The target is the DUF3805 domain-containing protein from Streptococcus, shown here as a chain that may be only one domain of it. The binder is a 76-residue minibinder built from three helices. All structures and all binding verdicts below are computed from modelled interfaces; none has been measured.

Target sequence: MQQIGKEGYGYLYVPDNWLPFTDLDGSDTYQYTREGYNIVTLYSYTKEDLAVEKIDQLAVKNAATSYYYGMESSNIYENLTASMSEVAGREAYQVYGTVKSDGKILCAWFFKTEKNDKVYLVSLEGDKETLNQVLPYIEGTWTATK
Starting design: MSEDDLDELVLRYYEKLAEEHGGPDDKELASFAAVFKHFFRQRRTSEALRAYKERSDSDDDDDSFEELLRRFLPRR

Folding the sequences together gives this model.
Amino acid sequence: MQQIGKEGYGYLYVPDNWLPFTDLDGSDTYQYTREGYNIVTLYSYTKEDLAVEKIDQLAVKNAATSYYYGMESSNIYENLTASMSEVAGREAYQVYGTVKSDGKILCAWFFKTEKNDKVYLVSLEGDKETLNQVLPYIEGTWTATK
Amino acid sequence: MSEDDLDELVLRYYEKLAEEHGGPDDKELASFAAVFKHFFRQRRTSEALRAYKERSDSDDDDDSFEELLRRFLPRR
Repeated sequence: MQQIGKEGYGYLYVPDNWLPFTDLDGSDTYQYTREGYNIVTLYSYTKEDLAVEKIDQLAVKNAATSYYYGMESSNIYENLTASMSEVAGREAYQVYGTVKSDGKILCAWFFKTEKNDKVYLVSLEGDKETLNQVLPYIEGTWTATK
Repeated sequence: MSEDDLDELVLRYYEKLAEEHGGPDDKELASFAAVFKHFFRQRRTSEALRAYKERSDSDDDDDSFEELLRRFLPRR
């Protein structure tokens, strides 16, 4: 197991065979992958990014809703679902869908910490079997700091 | 998809939501745009990686292959 993450985006543990990759178009998205089409992503949004006066649960819900509409508008996914969940003991909004062409899954979690400084995103996409193996680490090991 | 294309998509979908649900206000537009656009940027990177992995037996395209890998490696 290795800890992955970046200051400002949070940290979590993944298996040692996951490798980093990055978007060369200047995106600050932080991503790791393994064999097959399996990707974990960490990201965060500040008050300034979201143009809000404070980071509260409404800001978290609105971020999750906006991501849901991104998935919907892409027409890639079926069985889109939004629900409540939990990440490292924190109330989270969960959005997921199944890729129409091959049955792979994208699941994303949006949540905040007690500092109320950011909306955090963790997403996991790939085949169901691999996601089930990694899911406990996402839910159990996420921290804002090392 | 270009940044201008993303901006247009954001406005189009935002207007659709406003018609169907009574609409979010201007503060909600900025929040919506930030997250909505990030989804598409994440998709672009993920699809590039998917295409690379599915071509696992790419023919003698060394320069293109090395350039593709640079998209997926940390800059440092």

In the model, the binder's helix 2 does most of the work. Its aromatic residues Phe32, Phe36, Phe39 and Phe40 lie along a target helix around Tyr69, Gly70, Ser73 and Ser74. Further along, its polar and charged residues meet target strands and loops: Arg43 pairs with the target's Glu125, Arg44 with Asp25 and Arg50 with Asp102. Helix 1 adds Tyr13 and Leu17 against the target's Tyr69. Helix 3 has little contact. Each variant below is made from the best design so far, called the parent sequence.

Problem: What is the net effect on binding when the parent sequence is altered to give the F40V variant?

Solution: A net loss in predicted binding, of plain size. In the parent sequence, the binder's Phe40 sits in helix 2 against the target's Gly70 and Ser74. The model finds no dependable position for Val40. A likely reason is that valine is too small to cover the surface the phenyl ring covers. The parent sequence stays as it is.

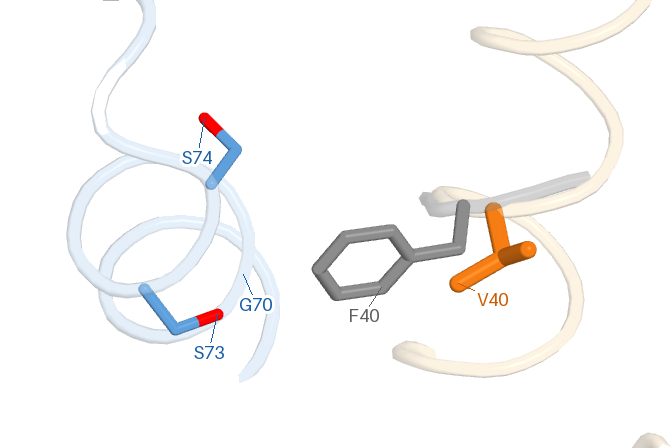
Close-up of F40V beside the target's Gly70, Ser73 and Ser74, with the old side chain gray, the new one orange and the target's residues blue. The close-ups each come from a single predicted structure, whose polar contacts are dashed; the text goes by what most predictions agree on, which may be fewer bonds.

Problem: Would you expect R71L to help this binder engage the target?

Solution: No, predicted engagement seems about the same. The binder's Arg71, in helix 3, has no steady contact with the target, and neither does Leu71. Elsewhere, the binder's Phe72 gains packing on the target's Leu24, while Tyr13 loses its hydrogen bond to Glu72. A residue that touches nothing probably has little to lose when it changes. The parent sequence is kept.

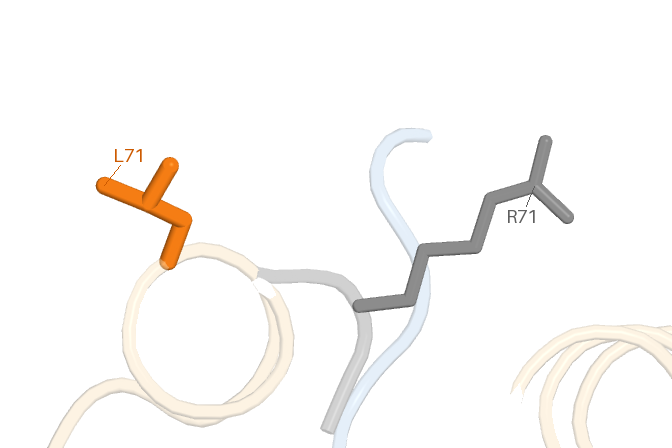
Close-up of R71L, with the old binder laid onto the new pose and no target residue close enough to be drawn.

Problem: I was wondering whether you might tell me if the F39D change makes this binder a weaker binder of the target.

Solution: Yes, a much weaker binder, by prediction. The binder's Phe39, mid-helix 2, packs against the target's Tyr67, Gly70, Met71, Ser74 and Tyr77. Asp39 has no reliable modelled position. The substitution swaps a large aromatic ring for a small negative charge, which probably suits a pocket lined by tyrosines and a methionine badly. The parent sequence is unchanged.

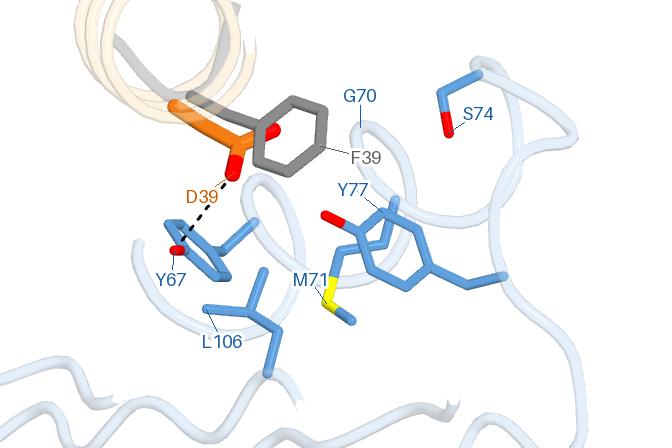
Close-up of F39D with the target's Tyr67, Gly70, Met71, Ser74, Tyr77 and Leu106.

Problem: True or false: H38Y+R50E strengthens binding to the target.

Solution: False; predicted binding gets far weaker. Both residues are in the binder's helix 2. His38 hydrogen-bonds to the target's Thr29 and Tyr45 and packs on Tyr43 and Tyr45; Arg50 packs on Tyr37 and forms a salt bridge with Asp102. Neither replacement is placed with confidence. Glu50 would bring a negative charge towards the target's Asp102, a probable source of repulsion, but the pair can't be split to show which substitution costs more. The parent sequence stands.

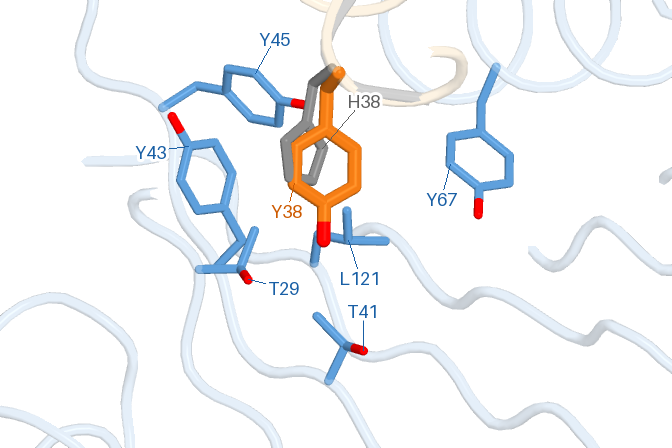
Close-up of H38Y with the target's Thr29, Thr41, Tyr43, Tyr45, Tyr67 and Leu121.

Problem: What is the net effect on binding when the parent sequence is altered to give the S31D+F36R variant?

Solution: A large net loss in predicted binding. In the binder's helix 2, Ser31 packs on the target's Leu50, and Phe36 packs on Tyr69, Gly70 and Ser73. With Asp31 and Arg36 in their place, neither side chain has a trustworthy position. Putting charges where the contacts are mainly packing is the likely problem, though the two substitutions are tested only together. The parent sequence is retained.

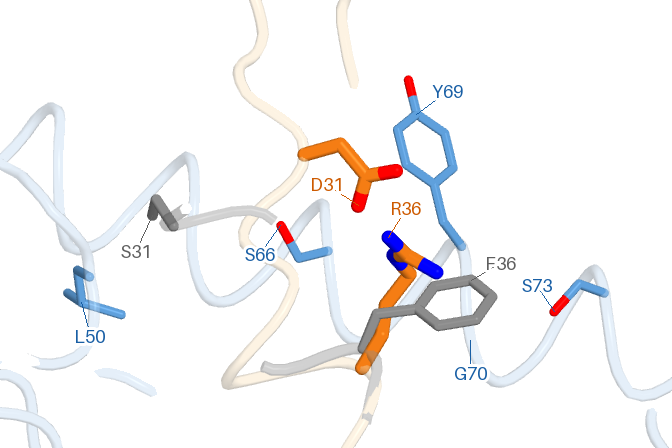
Close-up of F36R and S31D with the target's Leu50, Ser66, Tyr69, Gly70 and Ser73.

Problem: Would you expect F39Y+T45Q to help this binder engage the target?

Solution: Yes, it should help, according to the prediction. The binder's Tyr39 keeps all the packing of Phe39, on the target's Tyr67, Gly70, Met71, Ser74 and Tyr77, and adds hydrogen bonds to Ser74 and Tyr77. Thr45 packs on the target's Phe21, Asp23 and Gln31 and hydrogen-bonds to Asp23. Gln45 keeps that packing and trades the Asp23 bond for bonds to Ser27, Gln31 and the backbone of Phe21. The binder's Val35 does lose its packing on Phe110. Extra polar contacts at no cost in packing may explain the gain, but the credit is shared. This variant becomes the parent sequence.

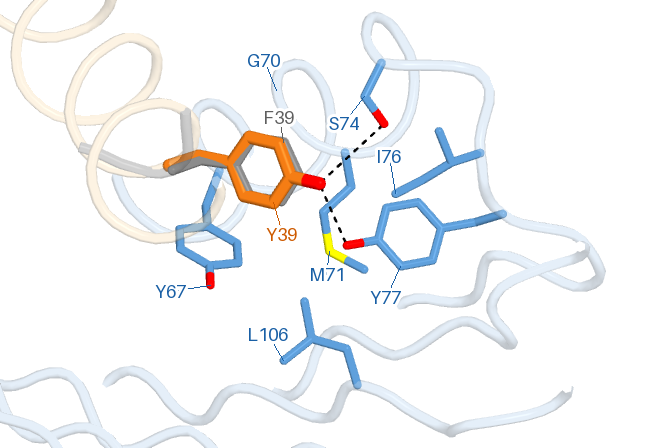
Close-up of F39Y with the target's Tyr67, Gly70, Met71, Ser74, Ile76, Tyr77 and Leu106.

Problem: I was wondering whether you might tell me if the V35L+R44L change makes this binder a weaker binder of the target.

Solution: Yes, a far weaker one, as modelled. The binder's Val35 nestles among the target's Tyr45, Ala63, Ser66 and Tyr67, while Arg44 only grazes Asp25. Neither leucine has a dependable position. Leu35 may be too bulky for the space valine fills, and Leu44 gives up a positive charge near the target's Asp25. Which matters more is unresolved. The parent sequence, with Tyr39 and Gln45, is unchanged.

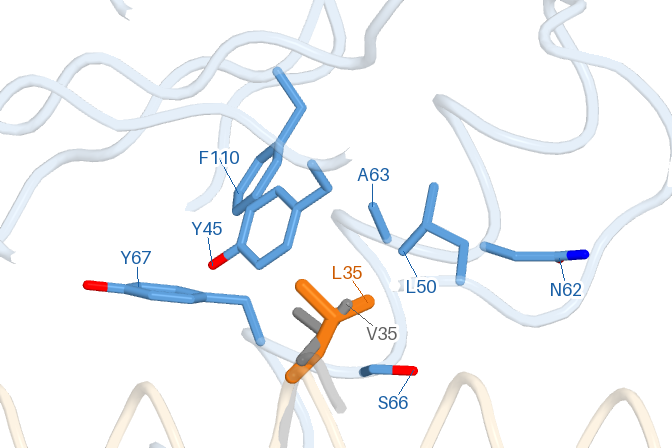
Close-up of V35L with the target's Tyr45, Leu50, Asn62, Ala63, Ser66, Tyr67 and Phe110.

Problem: True or false: K16V strengthens binding to the target.

Solution: False; predicted binding is essentially unchanged. The binder's Lys16, in helix 1, forms a salt bridge with the target's Glu72. Val16 has no charge to offer and makes no steady contact. The binder's Tyr39 also loses its hydrogen bond to, and packing on, Ser74. With so little change in the verdict, this salt bridge probably contributes only modestly. The parent sequence is kept.

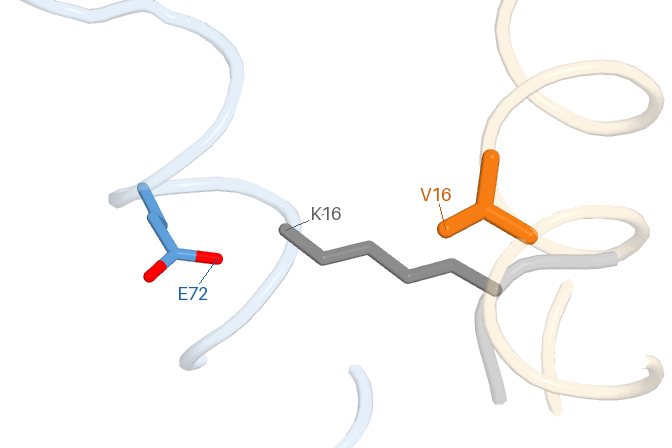
Close-up of K16V with the target's Glu72.

Problem: What is the net effect on binding when the parent sequence is altered to give the S46R variant?

Solution: No clear net effect is predicted. The binder's Ser46, in helix 2, hydrogen-bonds to the target's Gln31, and its backbone bonds to Tyr37. Arg46 keeps both, and adds a hydrogen bond to Thr41, packing on Tyr37 and Ile39, and a salt bridge with Glu125. But the binder's Gln42 loses its packing on Thr41 and its bond to Ser123, and Leu49 loses Ile39. The new contacts are probably offset by those lost nearby. The parent sequence stays.

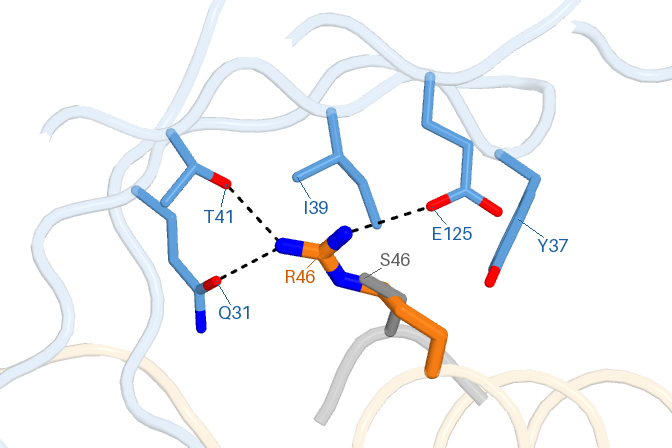
Close-up of S46R with the target's Gln31, Tyr37, Ile39, Thr41 and Glu125.

Problem: Would you expect L69F to help this binder engage the target?

Solution: No, predicted engagement seems unaffected. The binder's Leu69, in helix 3, packs on the target's Leu19. Phe69 makes only light contact with Leu19 and Thr33, and the binder's Tyr39 loses its hydrogen bond to Ser74. Both side chains are hydrophobic, and the larger ring seems to find no better footing at this edge. The parent sequence is retained.

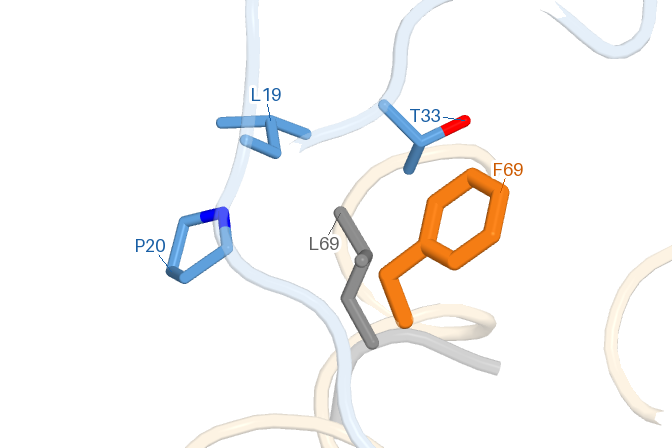
Close-up of L69F with the target's Leu19, Pro20 and Thr33.

Problem: I was wondering whether you might tell me if the F40Q change makes this binder a weaker binder of the target.

Solution: Yes, a weaker binder, by prediction. The binder's Phe40 again packs on the target's Gly70 and Ser74. Gln40 gives up that packing for a hydrogen bond to Ser73. The binder's Ser46 gains a bond to Glu125, while Tyr39 loses its packing on Tyr77. One polar contact probably doesn't repay the lost aromatic surface, which also fits the result for F40V. The parent sequence stands.

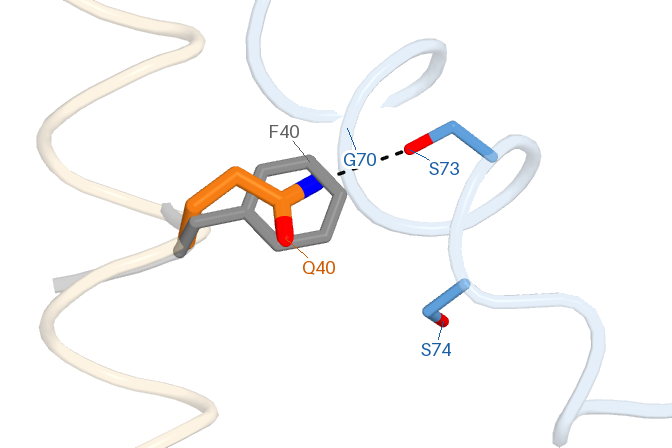
Close-up of F40Q with the target's Gly70, Ser73 and Ser74.

Problem: True or false: F32V strengthens binding to the target.

Solution: False; predicted binding gets weaker. The binder's Phe32, early in helix 2, packs on the target's Ser66 and Tyr69. Val32 merely brushes Ser66 and loses Tyr69. The shorter, non-aromatic side chain likely falls short of the tyrosine. The parent sequence is unchanged.

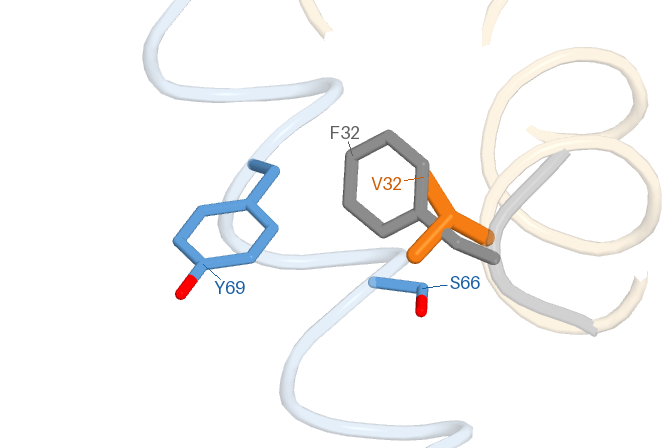
Close-up of F32V with the target's Ser66 and Tyr69.

Problem: What is the net effect on binding when the parent sequence is altered to give the L17V+H38Q variant?

Solution: A net gain in predicted binding. In the binder's helix 1, Val17 packs on the target's Tyr69 just as Leu17 does. In helix 2, Gln38 keeps the packing of His38 on Tyr43 and Tyr45 but loses the hydrogen bonds to Thr29 and Tyr45. Elsewhere, the binder's Lys16 gains packing on Tyr69, and Val35 on Phe110. Those small packing gains may help, but the contacts don't say which substitution deserves the credit. This variant is the new parent sequence.

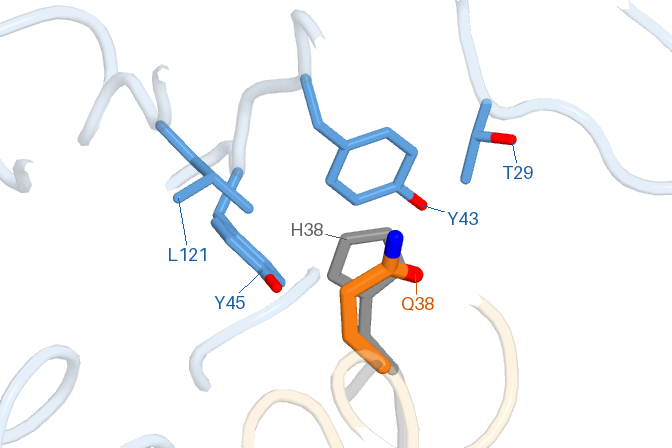
Close-up of H38Q with the target's Thr29, Tyr43, Tyr45 and Leu121.

Problem: Would you expect Y13T+R50V to help this binder engage the target?

Solution: No, it should hinder engagement severely, by prediction. The binder's Tyr13, in helix 1, packs on the target's Tyr69, Glu72 and Ser73; Thr13 only skims Tyr69 and Ser73. In helix 2, Val50 keeps the packing of Arg50 on Tyr37 but loses the salt bridge with Asp102. The binder's Lys16 also loses both its packing on Tyr69 and its salt bridge with Glu72. The loss of an aromatic ring and of a charge pair both plausibly hurt, in unknown proportion. The parent sequence, with Val17 and Gln38, stays.

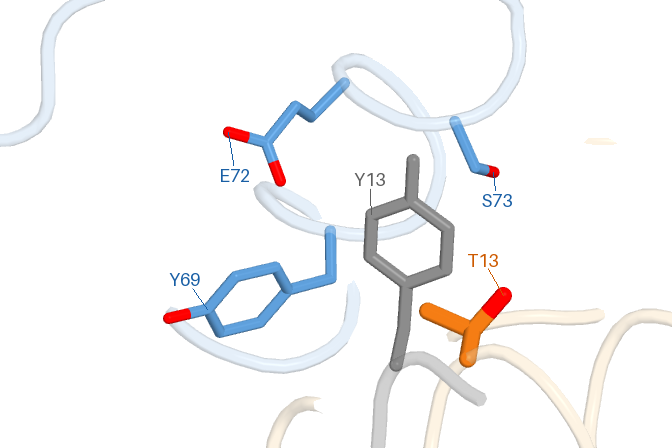
Close-up of Y13T with the target's Tyr69, Glu72 and Ser73.

Problem: I was wondering whether you might tell me if the L73R change makes this binder a weaker binder of the target.

Solution: Not weaker; stronger, in fact, by prediction. The binder's Leu73, in the tail after helix 3, has no steady contact with the target, and Arg73 makes only a faint one with Thr22. Elsewhere, the binder's Gln38 gains packing on Leu121, and Gln45 a hydrogen bond to Asp23. These modest changes don't fully explain the gain, though a positive charge may suit a neighborhood that includes the target's Asp23. This variant becomes the parent sequence.

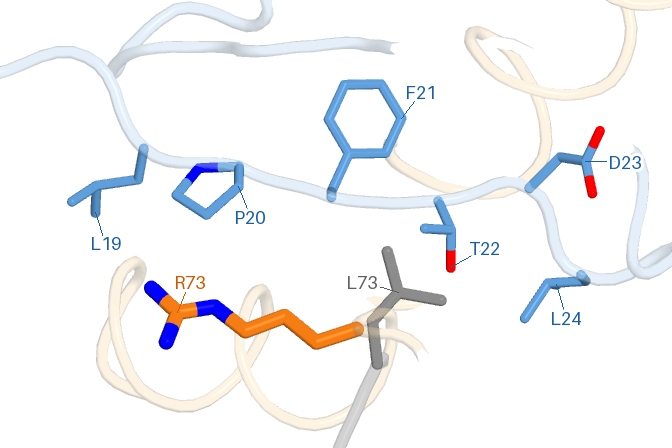
Close-up of L73R with the target's Leu19, Pro20, Phe21, Thr22, Asp23 and Leu24.

Problem: True or false: Y13F strengthens binding to the target.

Solution: False; predicted binding gets far weaker. The binder's Tyr13 packs on the target's Tyr69, Glu72 and Ser73, and Phe13 has no reliable position there. The two side chains differ only by a hydroxyl, so that polar group probably matters beside Glu72 and Ser73. The listed contacts show only packing in the parent sequence, however, so they don't account for so large a drop. The parent sequence is kept.

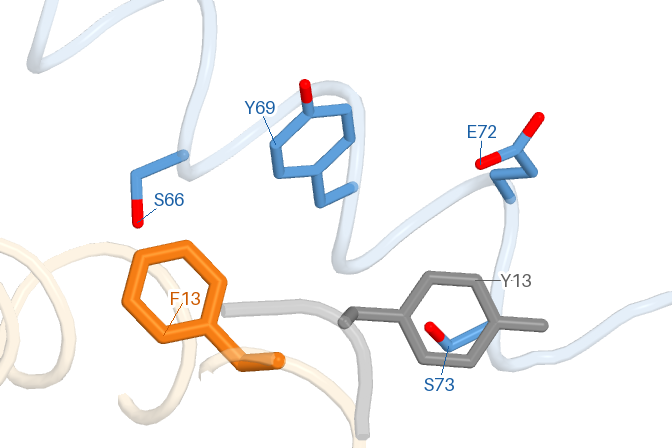
Close-up of Y13F with the target's Ser66, Tyr69, Glu72 and Ser73.

Problem: What is the net effect on binding when the parent sequence is altered to give the F65H variant?

Solution: No clear net effect is predicted. The binder's Phe65, in helix 3, packs on the target's Thr33, Arg34, Glu35 and Tyr37, and His65 holds none of these steadily. Meanwhile the binder's Lys53 gains hydrogen bonds to Thr33 and the backbone of Arg34. Gln45 swaps a bond to Asp23 for one to Ser27, and Arg44 loses its salt bridge with Asp25. The new polar contacts may make up for the lost packing. The parent sequence stays.

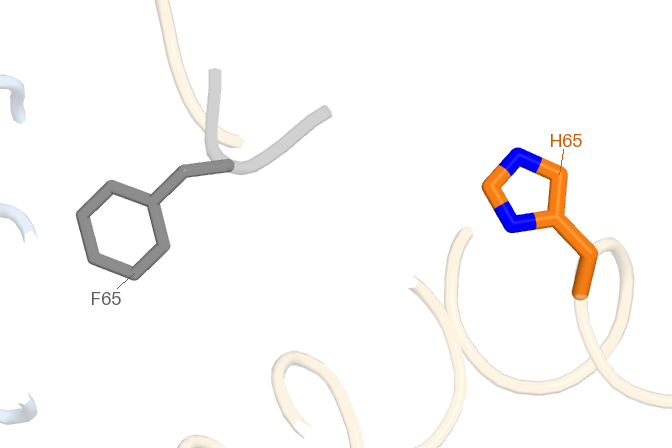
Close-up of F65H, with the old binder laid onto the new pose and no target residue close enough to be drawn.

Problem: Would you expect R44A+A48I to help this binder engage the target?

Solution: No, it should hinder engagement, by prediction. In the binder's helix 2, Arg44 forms a salt bridge with the target's Asp25, and Ala48 packs on Leu24. Ala44 reaches nothing steadily, and Ile48 just touches Asp23. The binder's Gln38, Tyr39 and Gln42 also lose packing, on Leu121, Leu106 and Tyr67 respectively. Losing the charge pair is a likely cost, but the larger residue at 48 may share the blame. The parent sequence stands.

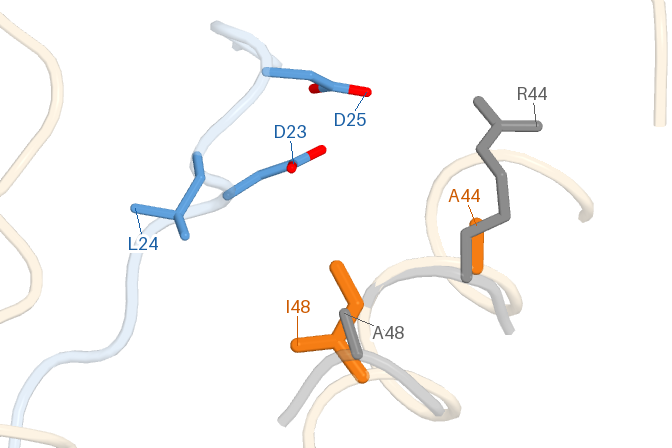
Close-up of A48I and R44A with the target's Asp23, Leu24 and Asp25.

Problem: I was wondering whether you might tell me if the Y13F+K16V change makes this binder a weaker binder of the target.

Solution: Yes, a far weaker binder, as predicted. In the binder's helix 1, Tyr13 packs on the target's Tyr69, Glu72 and Ser73, while Lys16 packs on Tyr69 and pairs with Glu72. Neither replacement is placed with confidence. Y13F alone brings a similarly large loss, and K16V alone, in an earlier parent sequence, changes little, so the missing tyrosine hydroxyl is probably the main cost. The parent sequence is unchanged.

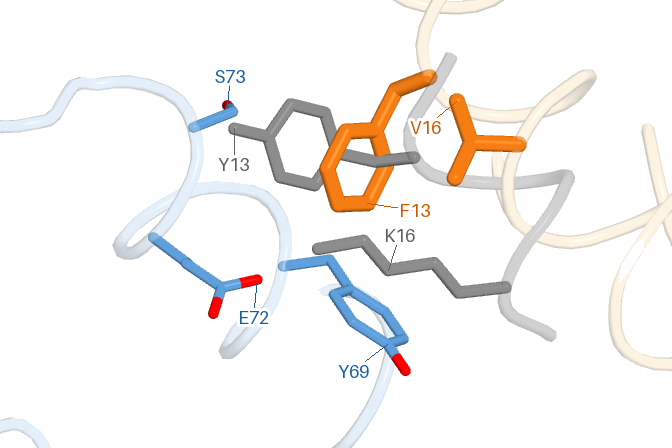
Close-up of Y13F and K16V with the target's Tyr69, Glu72 and Ser73.

The best design overall is therefore the L73R variant, which also carries L17V, H38Q, F39Y and T45Q. It is predicted to bind far better than the starting design.

Final design: MSEDDLDELVLRYYEKVAEEHGGPDDKELASFAAVFKQYFRQRRQSEALRAYKERSDSDDDDDSFEELLRRFRPRR

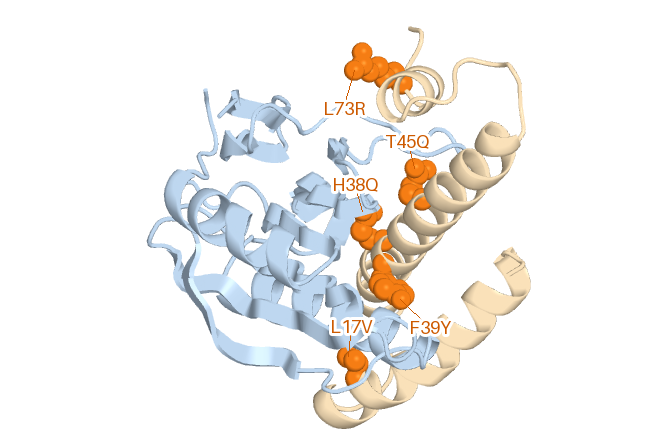
The whole final complex, with the target pale blue, the binder pale orange and the side chains that differ from the starting design shown as orange spheres.

What does this target want from a binder? The predictions favor a helix that lays aromatic side chains along the target's Tyr67 to Tyr77 stretch. At binder positions 32 and 40, phenylalanine is preferred: valine is worse at both, and glutamine is worse at 40. Position 39 wants a large ring and rejects aspartate; tyrosine sits well there, though its gain arrives together with T45Q. Position 13 wants tyrosine itself, since even phenylalanine is predicted to cost a great deal. Position 36 probably wants its phenylalanine and position 35 its compact valine, but both were tested only alongside other substitutions.

Around that core, the predictions favor charge that complements the target. Arginine at 44 faces Asp25, and arginine at 50 seems worth keeping, although every change at either position came with a partner. Glutamine is well tolerated at 38 and 45, again in joint substitutions. Arginine at 73 helps on its own, for reasons the contacts only partly show. Positions 16, 46, 65, 69 and 71 look more forgiving, at least for the single substitutions tried. The things to avoid are a negative charge in the aromatic patch, small or purely polar replacements for its rings, and the assumption that one new hydrogen bond or salt bridge will repay lost packing.